# Tuning an antibody Fv against a Streptomyces transposase DDE domain-containing protein

The target is a transposase DDE domain-containing protein from Streptomyces, or possibly one domain of it. Its site is almost entirely helical, with several basic side chains set among hydrophobic and small polar ones.

Target sequence: MSATTAELNAAATRVYATYMDHLGACTPCQQMDHCPKGTRLRLSWKRAQGAAIRARLNRRGGAPCGT

Starting Fv: VH: EVQLVESGGGLVQPGGSLRLSCAASGFTFSGYFMNWVRQAPGKGLEWVGEIMSKEFFYTTHYAESVKGRFTISRDDSKNSLYLQMNSLKTEDTAVYYCARNDHIRSPSGFYSFGLDPWGQGTTVTVSS VL: DIVMTQTPLSLSVTPGQPASISCKSSQSFVRSNRRTLFNWVLQKPGQSPQRLIYEVSNRASGVPDRFSGSGSGTDFTLKISRVEAEDVGVYYCMQDLEDATFGQGTKLEIK

Folding the sequences together gives this model.
Amino acid sequence: MSATTAELNAAATRVYATYMDHLGACTPCQQMDHCPKGTRLRLSWKRAQGAAIRARLNRRGGAPCGT
Amino acid sequence: EVQLVESGGGLVQPGGSLRLSCAASGFTFSGYFMNWVRQAPGKGLEWVGEIMSKEFFYTTHYAESVKGRFTISRDDSKNSLYLQMNSLKTEDTAVYYCARNDHIRSPSGFYSFGLDPWGQGTTVTVSS
Amino acid sequence: DIVMTQTPLSLSVTPGQPASISCKSSQSFVRSNRRTLFNWVLQKPGQSPQRLIYEVSNRASGVPDRFSGSGSGTDFTLKISRVEAEDVGVYYCMQDLEDATFGQGTKLEIK
Repeated sequence: MSATTAELNAAATRVYATYMDHLGACTPCQQMDHCPKGTRLRLSWKRAQGAAIRARLNRRGGAPCGT
Repeated sequence: EVQLVESGGGLVQPGGSLRLSCAASGFTFSGYFMNWVRQAPGKGLEWVGEIMSKEFFYTTHYAESVKGRFTISRDDSKNSLYLQMNSLKTEDTAVYYCARNDHIRSPSGFYSFGLDPWGQGTTVTVSS
Repeated sequence: DIVMTQTPLSLSVTPGQPASISCKSSQSFVRSNRRTLFNWVLQKPGQSPQRLIYEVSNRASGVPDRFSGSGSGTDFTLKISRVEAEDVGVYYCMQDLEDATFGQGTKLEIK
């Protein structure tokens, strides 16, 4: 049972908010010289975005990406 | 009451493996990042690693001293955190603590209250 | 890579006298409309670590008001206005802006 597109969008929003909160406290990350935690948060955000996009495409009948 | 209880410590030879567990209760475990911190005999606190929550894809990061040998995992359905330790060295001898990253997300920001709670610790001794 | 440097590493204090512990970080913390992720942790003899002070100056539940924290930027201070026997232990400063990093610890003893 896969998460719905709405659930994935909500998760991506929460991950983005967490990343943005970190940027507010971390000067190197604000300047794109991401600290190790900032790097992980940014990666998590991009992965969450990708998951939501893929679920939308599958709902419209698009072929699943790769294996 | 928010509580963390470690287990699985013991005596092991260099090169051996050991798996530690941390049982959580009194809070929504799945929503929190979790940490392992260790303390060698007579020494200070040393961060070992962190695992993020499911929404962050269980992303992990480790101290350089353990990278490649230790693996942090969690089972949210069992409210449990784990530390798999492989290729153990005498330098890994320590009391191991699990600790919750005590944070709250809100529309106005992210609040962190440090590491709270800490468990009671479990002792790992790596010795010939 | 945030490094936390404590001074002194050891204190011996007559009961009833004040104590002060300094911690310097290698990286400045943003304070104004953002949170300062700096904490103090106490480990009493034979016990696990416990949160003492969070976000620079907020006492954790059950911490007496003789403990106070202050500081900004790279410099932070823990003060005990009147040391008591129950205050013995090792005090660690800690940041959690990145992955948790601890100072070396300051051992407080009663003389």

Nothing here is measured in a lab: structures and outcomes alike are computed predictions. Numbering is sequential along each chain, rather than by an antibody scheme. Binder residues are marked VH or VL, and unmarked residues belong to the target. Each round starts from the best design so far, called the reference.

At the outset, CDR-H2 lies across the target helices, with VH Met52 against Lys37, Arg40 and Leu41. VH Glu50 forms salt bridges to Lys37 and Arg40, and CDR-L3 adds another from VL Asp99 to Arg40.

## Round 1

In this model, VH Arg105Gln + VL Leu97His appears to leave the Fv worse at binding the target. VH Arg105, in CDR-H3, rests against Arg14 despite their like charges, while VL Leu97, in CDR-L3, covers Ala25 and Cys26. The variant cannot be placed reliably. Any relief of repulsion may be outweighed by lost packing, but the two effects cannot be separated.

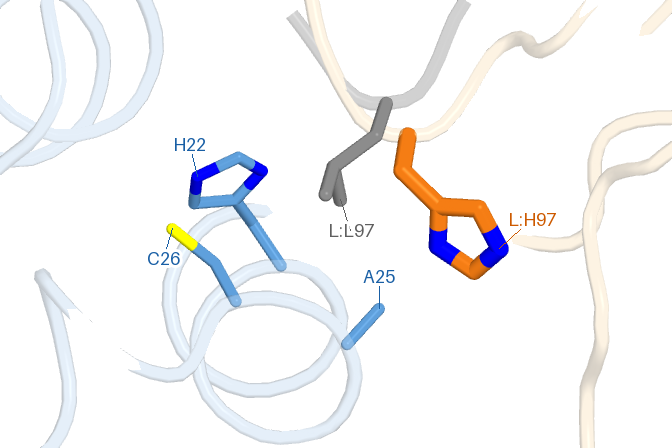
VL Leu97His beside target His22, Ala25 and Cys26, with the old side chain gray, the new one orange and target residues blue. Each close-up shows one of several predicted models, with close polar atoms joined by dashes; some don't hold up in repeat predictions, and the text doesn't count them.

## Round 2

All told, the VH Gly109Glu variant is predicted to bind far more weakly. This CDR-H3 glycine has no consistent target contact and the variant has no dependable pose, so contacts do not explain the loss. The loop may need glycine's small size or backbone freedom.

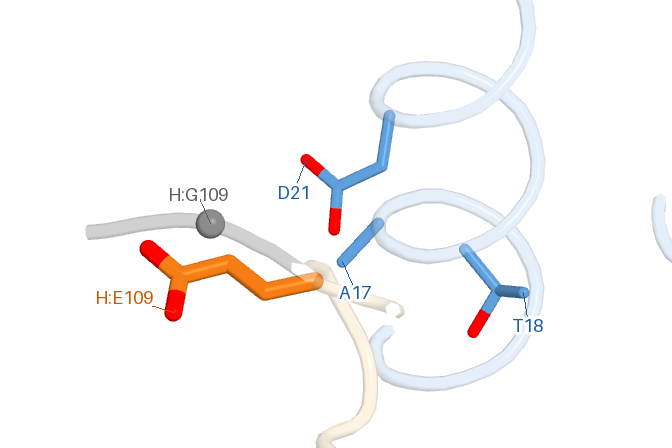
VH Gly109Glu laid onto the reference pose, with target Ala17, Thr18 and Asp21.

## Round 3

The predicted interface for VH Phe57Leu + VL Arg34Gln is far worse than that of the reference. VH Phe57, in CDR-H2, lies over Ser44, Arg47 and Ala48, whereas VL Arg34, in CDR-L1, has no regular partner. No clear binding mode emerges for the variant. Losing the broad aromatic face is the more obvious suspect, though neither mutation is tested alone.

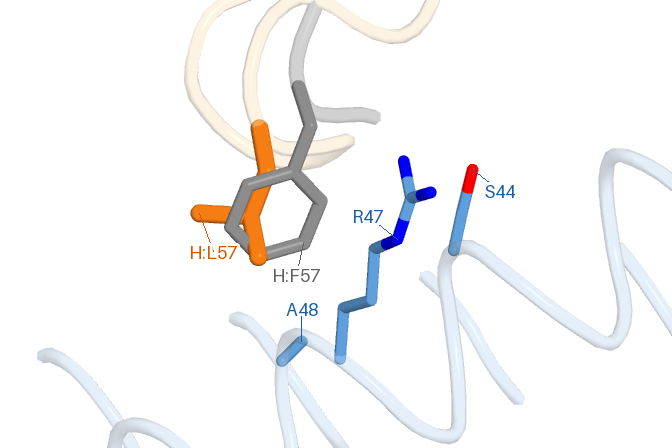
VH Phe57Leu with target Ser44, Arg47 and Ala48.

## Round 4

As modelled, VH Glu55Ile leaves the Fv much worse at binding. This CDR-H2 glutamate touches Ala11 and forms a salt bridge with Arg14. Isoleucine could offer nonpolar contact but cannot pair with a charge, which plausibly explains why the variant finds no settled position on the target.

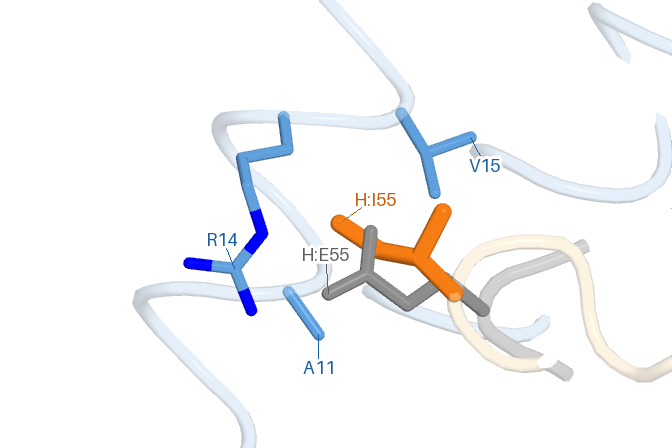
VH Glu55Ile superimposed on the reference pose, with target Ala11, Arg14 and Val15.

## Round 5

Overall, the VH Glu55Asp + VH Gly109Leu variant is expected to bind more weakly. Its placement is uncertain. Aspartate keeps the charge but is one methylene shorter, so it may struggle to reach Arg14 or touch Ala11. Putting a bulky side chain in place of the CDR-H3 glycine could equally be responsible.

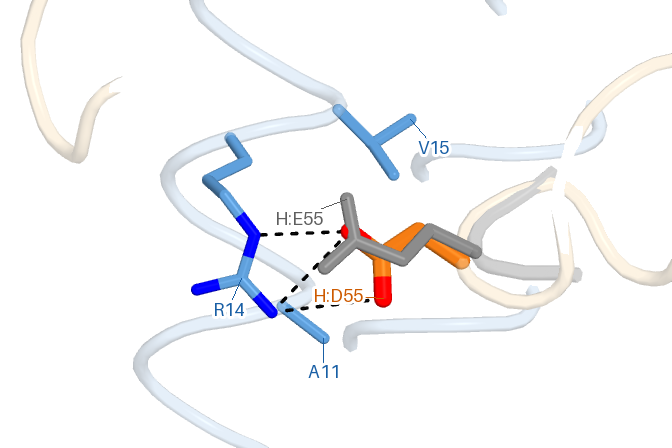
VH Glu55Asp with target Ala11, Arg14 and Val15.

## Round 6

For VH Phe57Ile + VL Arg34Tyr, the computed interface is far poorer than the reference's. Again the ring over Ser44, Arg47 and Ala48 goes, along with a VL arginine that has no stable contact, and no trustworthy pose remains. The parallel with round 3 suggests that hydrophobicity alone is insufficient at VH 57, although the VL mutation clouds both comparisons.

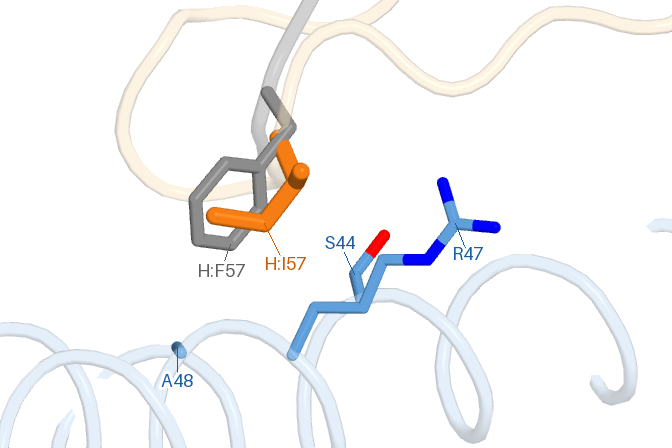
VH Phe57Ile with target Ser44, Arg47 and Ala48.

## Round 7

In this model, VH Tyr111Phe + VL Leu37Tyr appears to make the Fv a better binder, and both mutations enter the reference. VL Leu37, in CDR-L1, has no lasting contact, but the longer tyrosine packs against Ala25 and hydrogen bonds to Asp21. VH 111, in CDR-H3, makes no consistent contact with either ring at this stage. The new tyrosine offers the visible explanation, though the VH mutation may contribute.

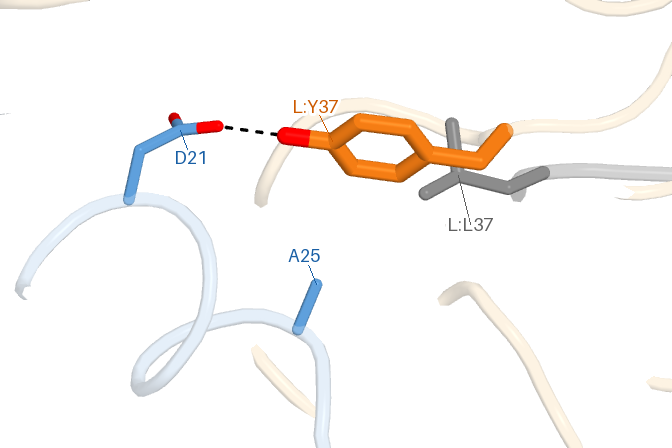
VL Leu37Tyr with target Asp21 and Ala25.

## Round 8

All told, the VH Thr59Trp variant is predicted to bind far more weakly. The small CDR-H2 threonine sits against Arg40, and with tryptophan there the complex has no reliable arrangement. Perhaps this version of the interface cannot accommodate an indole beside Arg40 and its salt bridges.

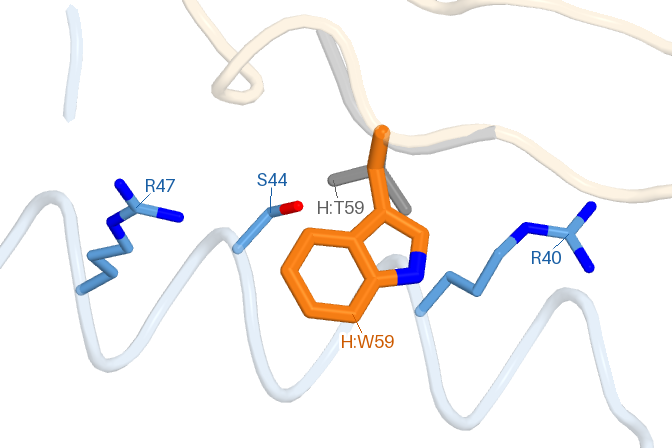
VH Thr59Trp laid onto the reference pose, with target Arg40, Ser44 and Arg47.

## Round 9

The modelled interface for VH Phe56Pro + VL Arg34Gly falls far below that of the reference. VH Phe56, in CDR-H2, nestles among Val15, Thr18, Leu41 and Ser44, and its backbone hydrogen bonds to Ser44. VL Arg34 by now touches Gly24. The variant has no convincing pose, possibly because both mutations remove packing and proline also constrains the loop.

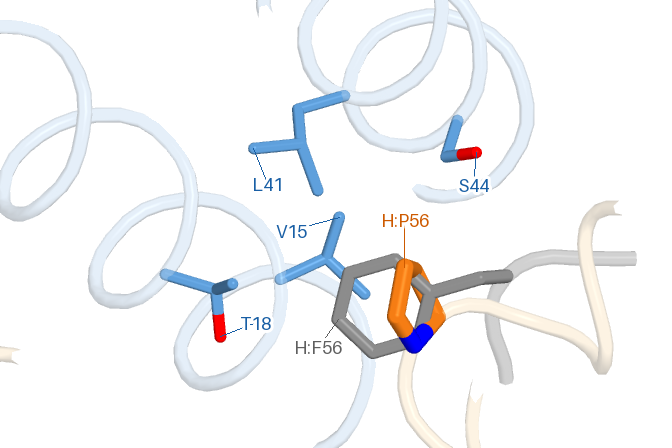
VH Phe56Pro with target Val15, Thr18, Leu41 and Ser44.

## Round 10

In the prediction, VH Phe110Thr leaves the Fv better at binding, so it is carried forward. This CDR-H3 phenylalanine only grazes Arg14, Thr18 and Asp21, and threonine makes no persistent contact here, so no new interaction explains the gain. A small polar residue may simply suit these polar surroundings better than a poorly seated ring.

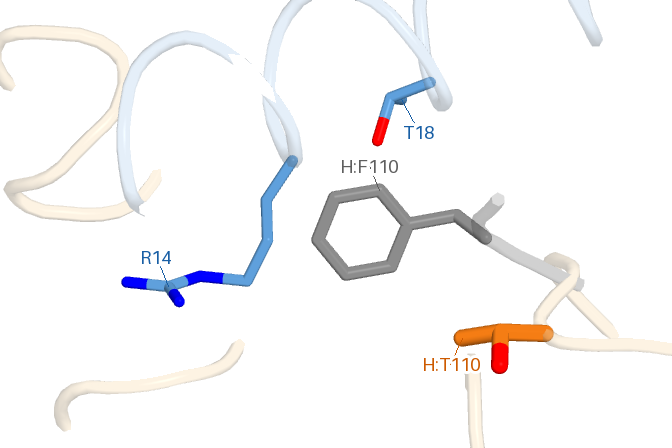
VH Phe110Thr with target Arg14 and Thr18.

## Round 11

The VH Phe33His + VL Leu97Asp variant is computed to bind much more weakly overall. VH Phe33, in CDR-H1, just brushes Lys37. VL Leu97 now packs against His22, Ala25 and Cys26, with a backbone hydrogen bond to His22. The variant cannot be positioned with confidence. A carboxylate on that largely nonpolar patch would probably be costly, but the VH mutation may share the blame.

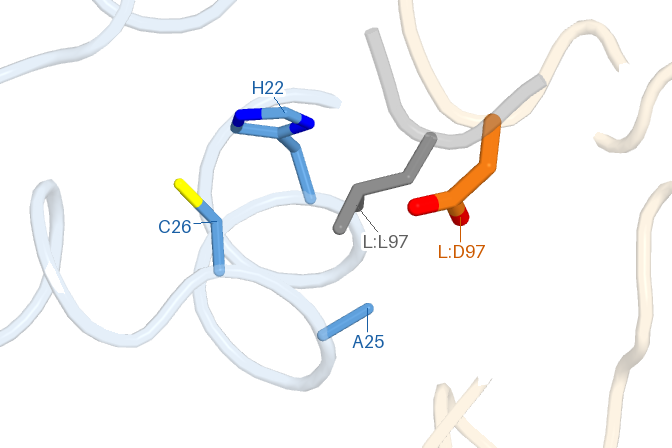
VL Leu97Asp with target His22, Ala25 and Cys26.

## Round 12

The predicted interface for VH Thr59Trp + VL Glu98Asp is better than that of the reference, and both mutations are kept. Where threonine meets only Arg40, VH Trp59 packs against Arg40 and Leu43 and hydrogen bonds to Ser44. In CDR-L3, VL Asp98 retains the glutamate's contact with Cys35 and adds a hydrogen bond to the Lys37 backbone. Nearby, VH Phe33 settles onto Lys37, while framework VH His61 loses a hydrogen bond to Arg40.

The same tryptophan is strongly unfavorable in round 8, so its value depends on context. VL Asp98, the intervening VH Phe110Thr, or both may allow it to fit.

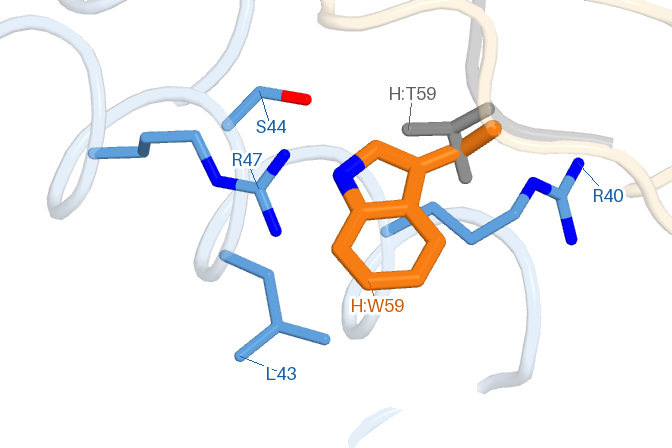
VH Thr59Trp with target Arg40, Leu43, Ser44 and Arg47.

## Round 13

In this model, VH Phe56Pro alone leaves the Fv far worse at binding. As in round 9, no dependable pose survives, but now the proline is shown to be sufficient. It lacks both the ring that spans Val15, Thr18, Leu41 and Ser44 and a backbone NH, so packing, loop shape and the hydrogen bond to Ser44 could all suffer.

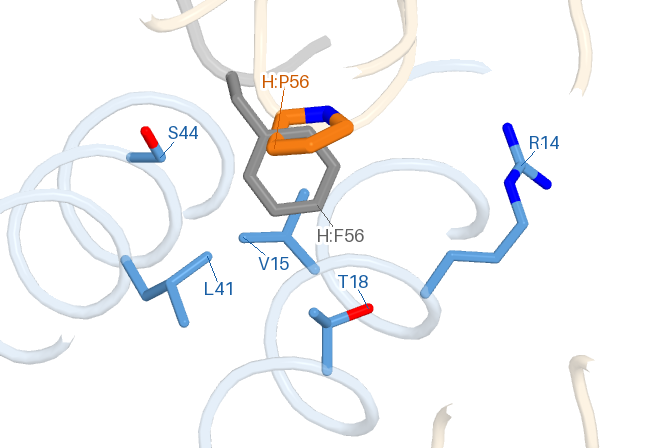
VH Phe56Pro with target Arg14, Val15, Thr18, Leu41 and Ser44.

## Round 14

All told, the VH Phe57Leu + VL Arg35Lys variant is expected to bind far more weakly. In the reference, VH Phe57 still covers Ser44, Arg47 and Ala48, and VL Arg35, in CDR-L1, leans on Asp21. The variant's contacts are unresolved. Lysine preserves the charge, so suspicion again falls on the missing ring, though arginine's shape could also matter.

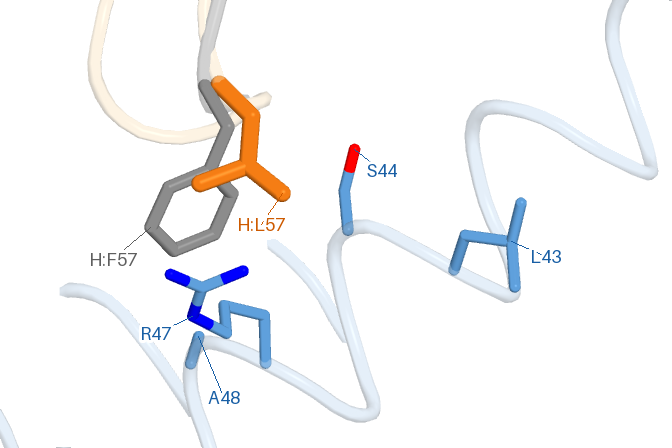
VH Phe57Leu with target Leu43, Ser44, Arg47 and Ala48.

## Round 15

For VL Asp98Arg, the computed interface is far worse than the reference's. Arginine still touches Cys35 but gives up the hydrogen bond to the Lys37 backbone. The damage spreads: VH Phe33 and VH Met52 lose contact with Lys37, and VH Glu50 loses its salt bridge to Arg40. A long cationic side chain probably disturbs this already basic patch.

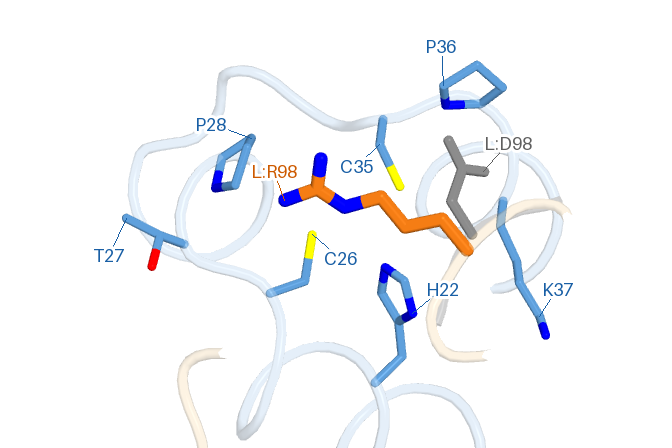
VL Asp98Arg with target His22, Cys26, Thr27, Pro28, Cys35, Pro36 and Lys37.

## Round 16

As modelled, VH Trp59Thr + VL Asp98Gly makes the Fv a poorer binder, and the reference stands. Threonine keeps the Arg40 contact but loses Leu43 and the hydrogen bond to Ser44. Glycine loses Cys35 and the backbone hydrogen bond, merely skimming Lys37, and VH Phe33 no longer packs against that lysine. Losses at either position could account for the decline.

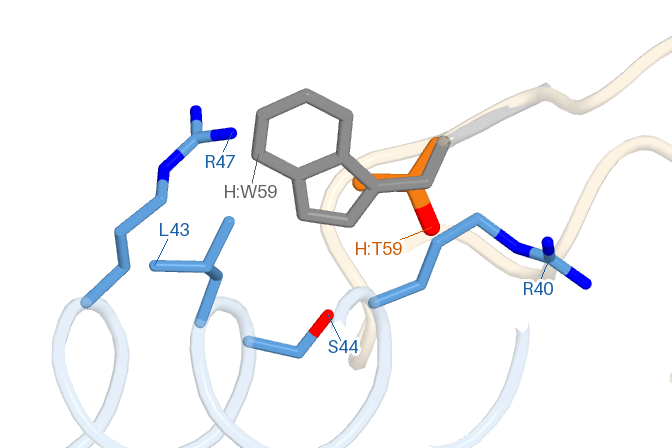
VH Trp59Thr with target Arg40, Leu43, Ser44 and Arg47.

## The final design and what the target wants

The best design is the one from round 12, carrying VH Thr59Trp + VH Phe110Thr + VH Tyr111Phe + VL Leu37Tyr + VL Glu98Asp. It is predicted to bind far better than the starting Fv, with a confidently modelled interface.

Final Fv: VH: EVQLVESGGGLVQPGGSLRLSCAASGFTFSGYFMNWVRQAPGKGLEWVGEIMSKEFFYWTHYAESVKGRFTISRDDSKNSLYLQMNSLKTEDTAVYYCARNDHIRSPSGTFSFGLDPWGQGTTVTVSS VL: DIVMTQTPLSLSVTPGQPASISCKSSQSFVRSNRRTYFNWVLQKPGQSPQRLIYEVSNRASGVPDRFSGSGSGTDFTLKISRVEAEDVGVYYCMQDLDDATFGQGTKLEIK

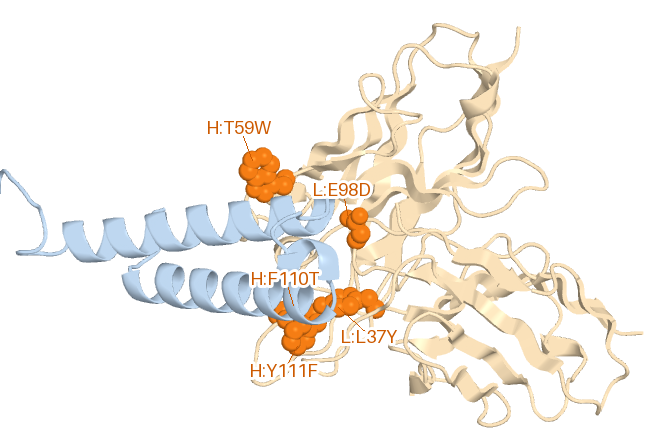
The final complex, with the target pale blue, the binder pale orange and side chains that differ from the start as orange spheres.

Some contacts shift along the way. In the final model, the VH Thr110 backbone hydrogen bonds to Thr18 and VH Phe111 rests on Asp21, while VL Tyr37 keeps its Ala25 contact without the hydrogen bond to Asp21.

The predictions favor an aromatic CDR-H2 against the helices: phenylalanine at VH 56, probably also at VH 57, which is only ever mutated alongside another position, and tryptophan at VH 59 in the company of VH Thr110 and VL Asp98. They favor acids facing the basic residues, with glutamate at VH 55 for Arg14 and aspartate at VL 98 for the Lys37 backbone. VH Glu50 and VL Asp99 complete that network, though neither is varied. Around Ala25, the favored design has leucine at VL 97 and tyrosine at VL 37, and CDR-H3 does best with glycine at VH 109 and threonine at VH 110.

The same predictions argue against proline at VH 56, losing the acid at VH 55, enlarging VH 109 and placing a positive charge at VL 98. On the weaker evidence of paired mutations, they also disfavor aliphatic residues at VH 57 and polar or charged ones at VL 97.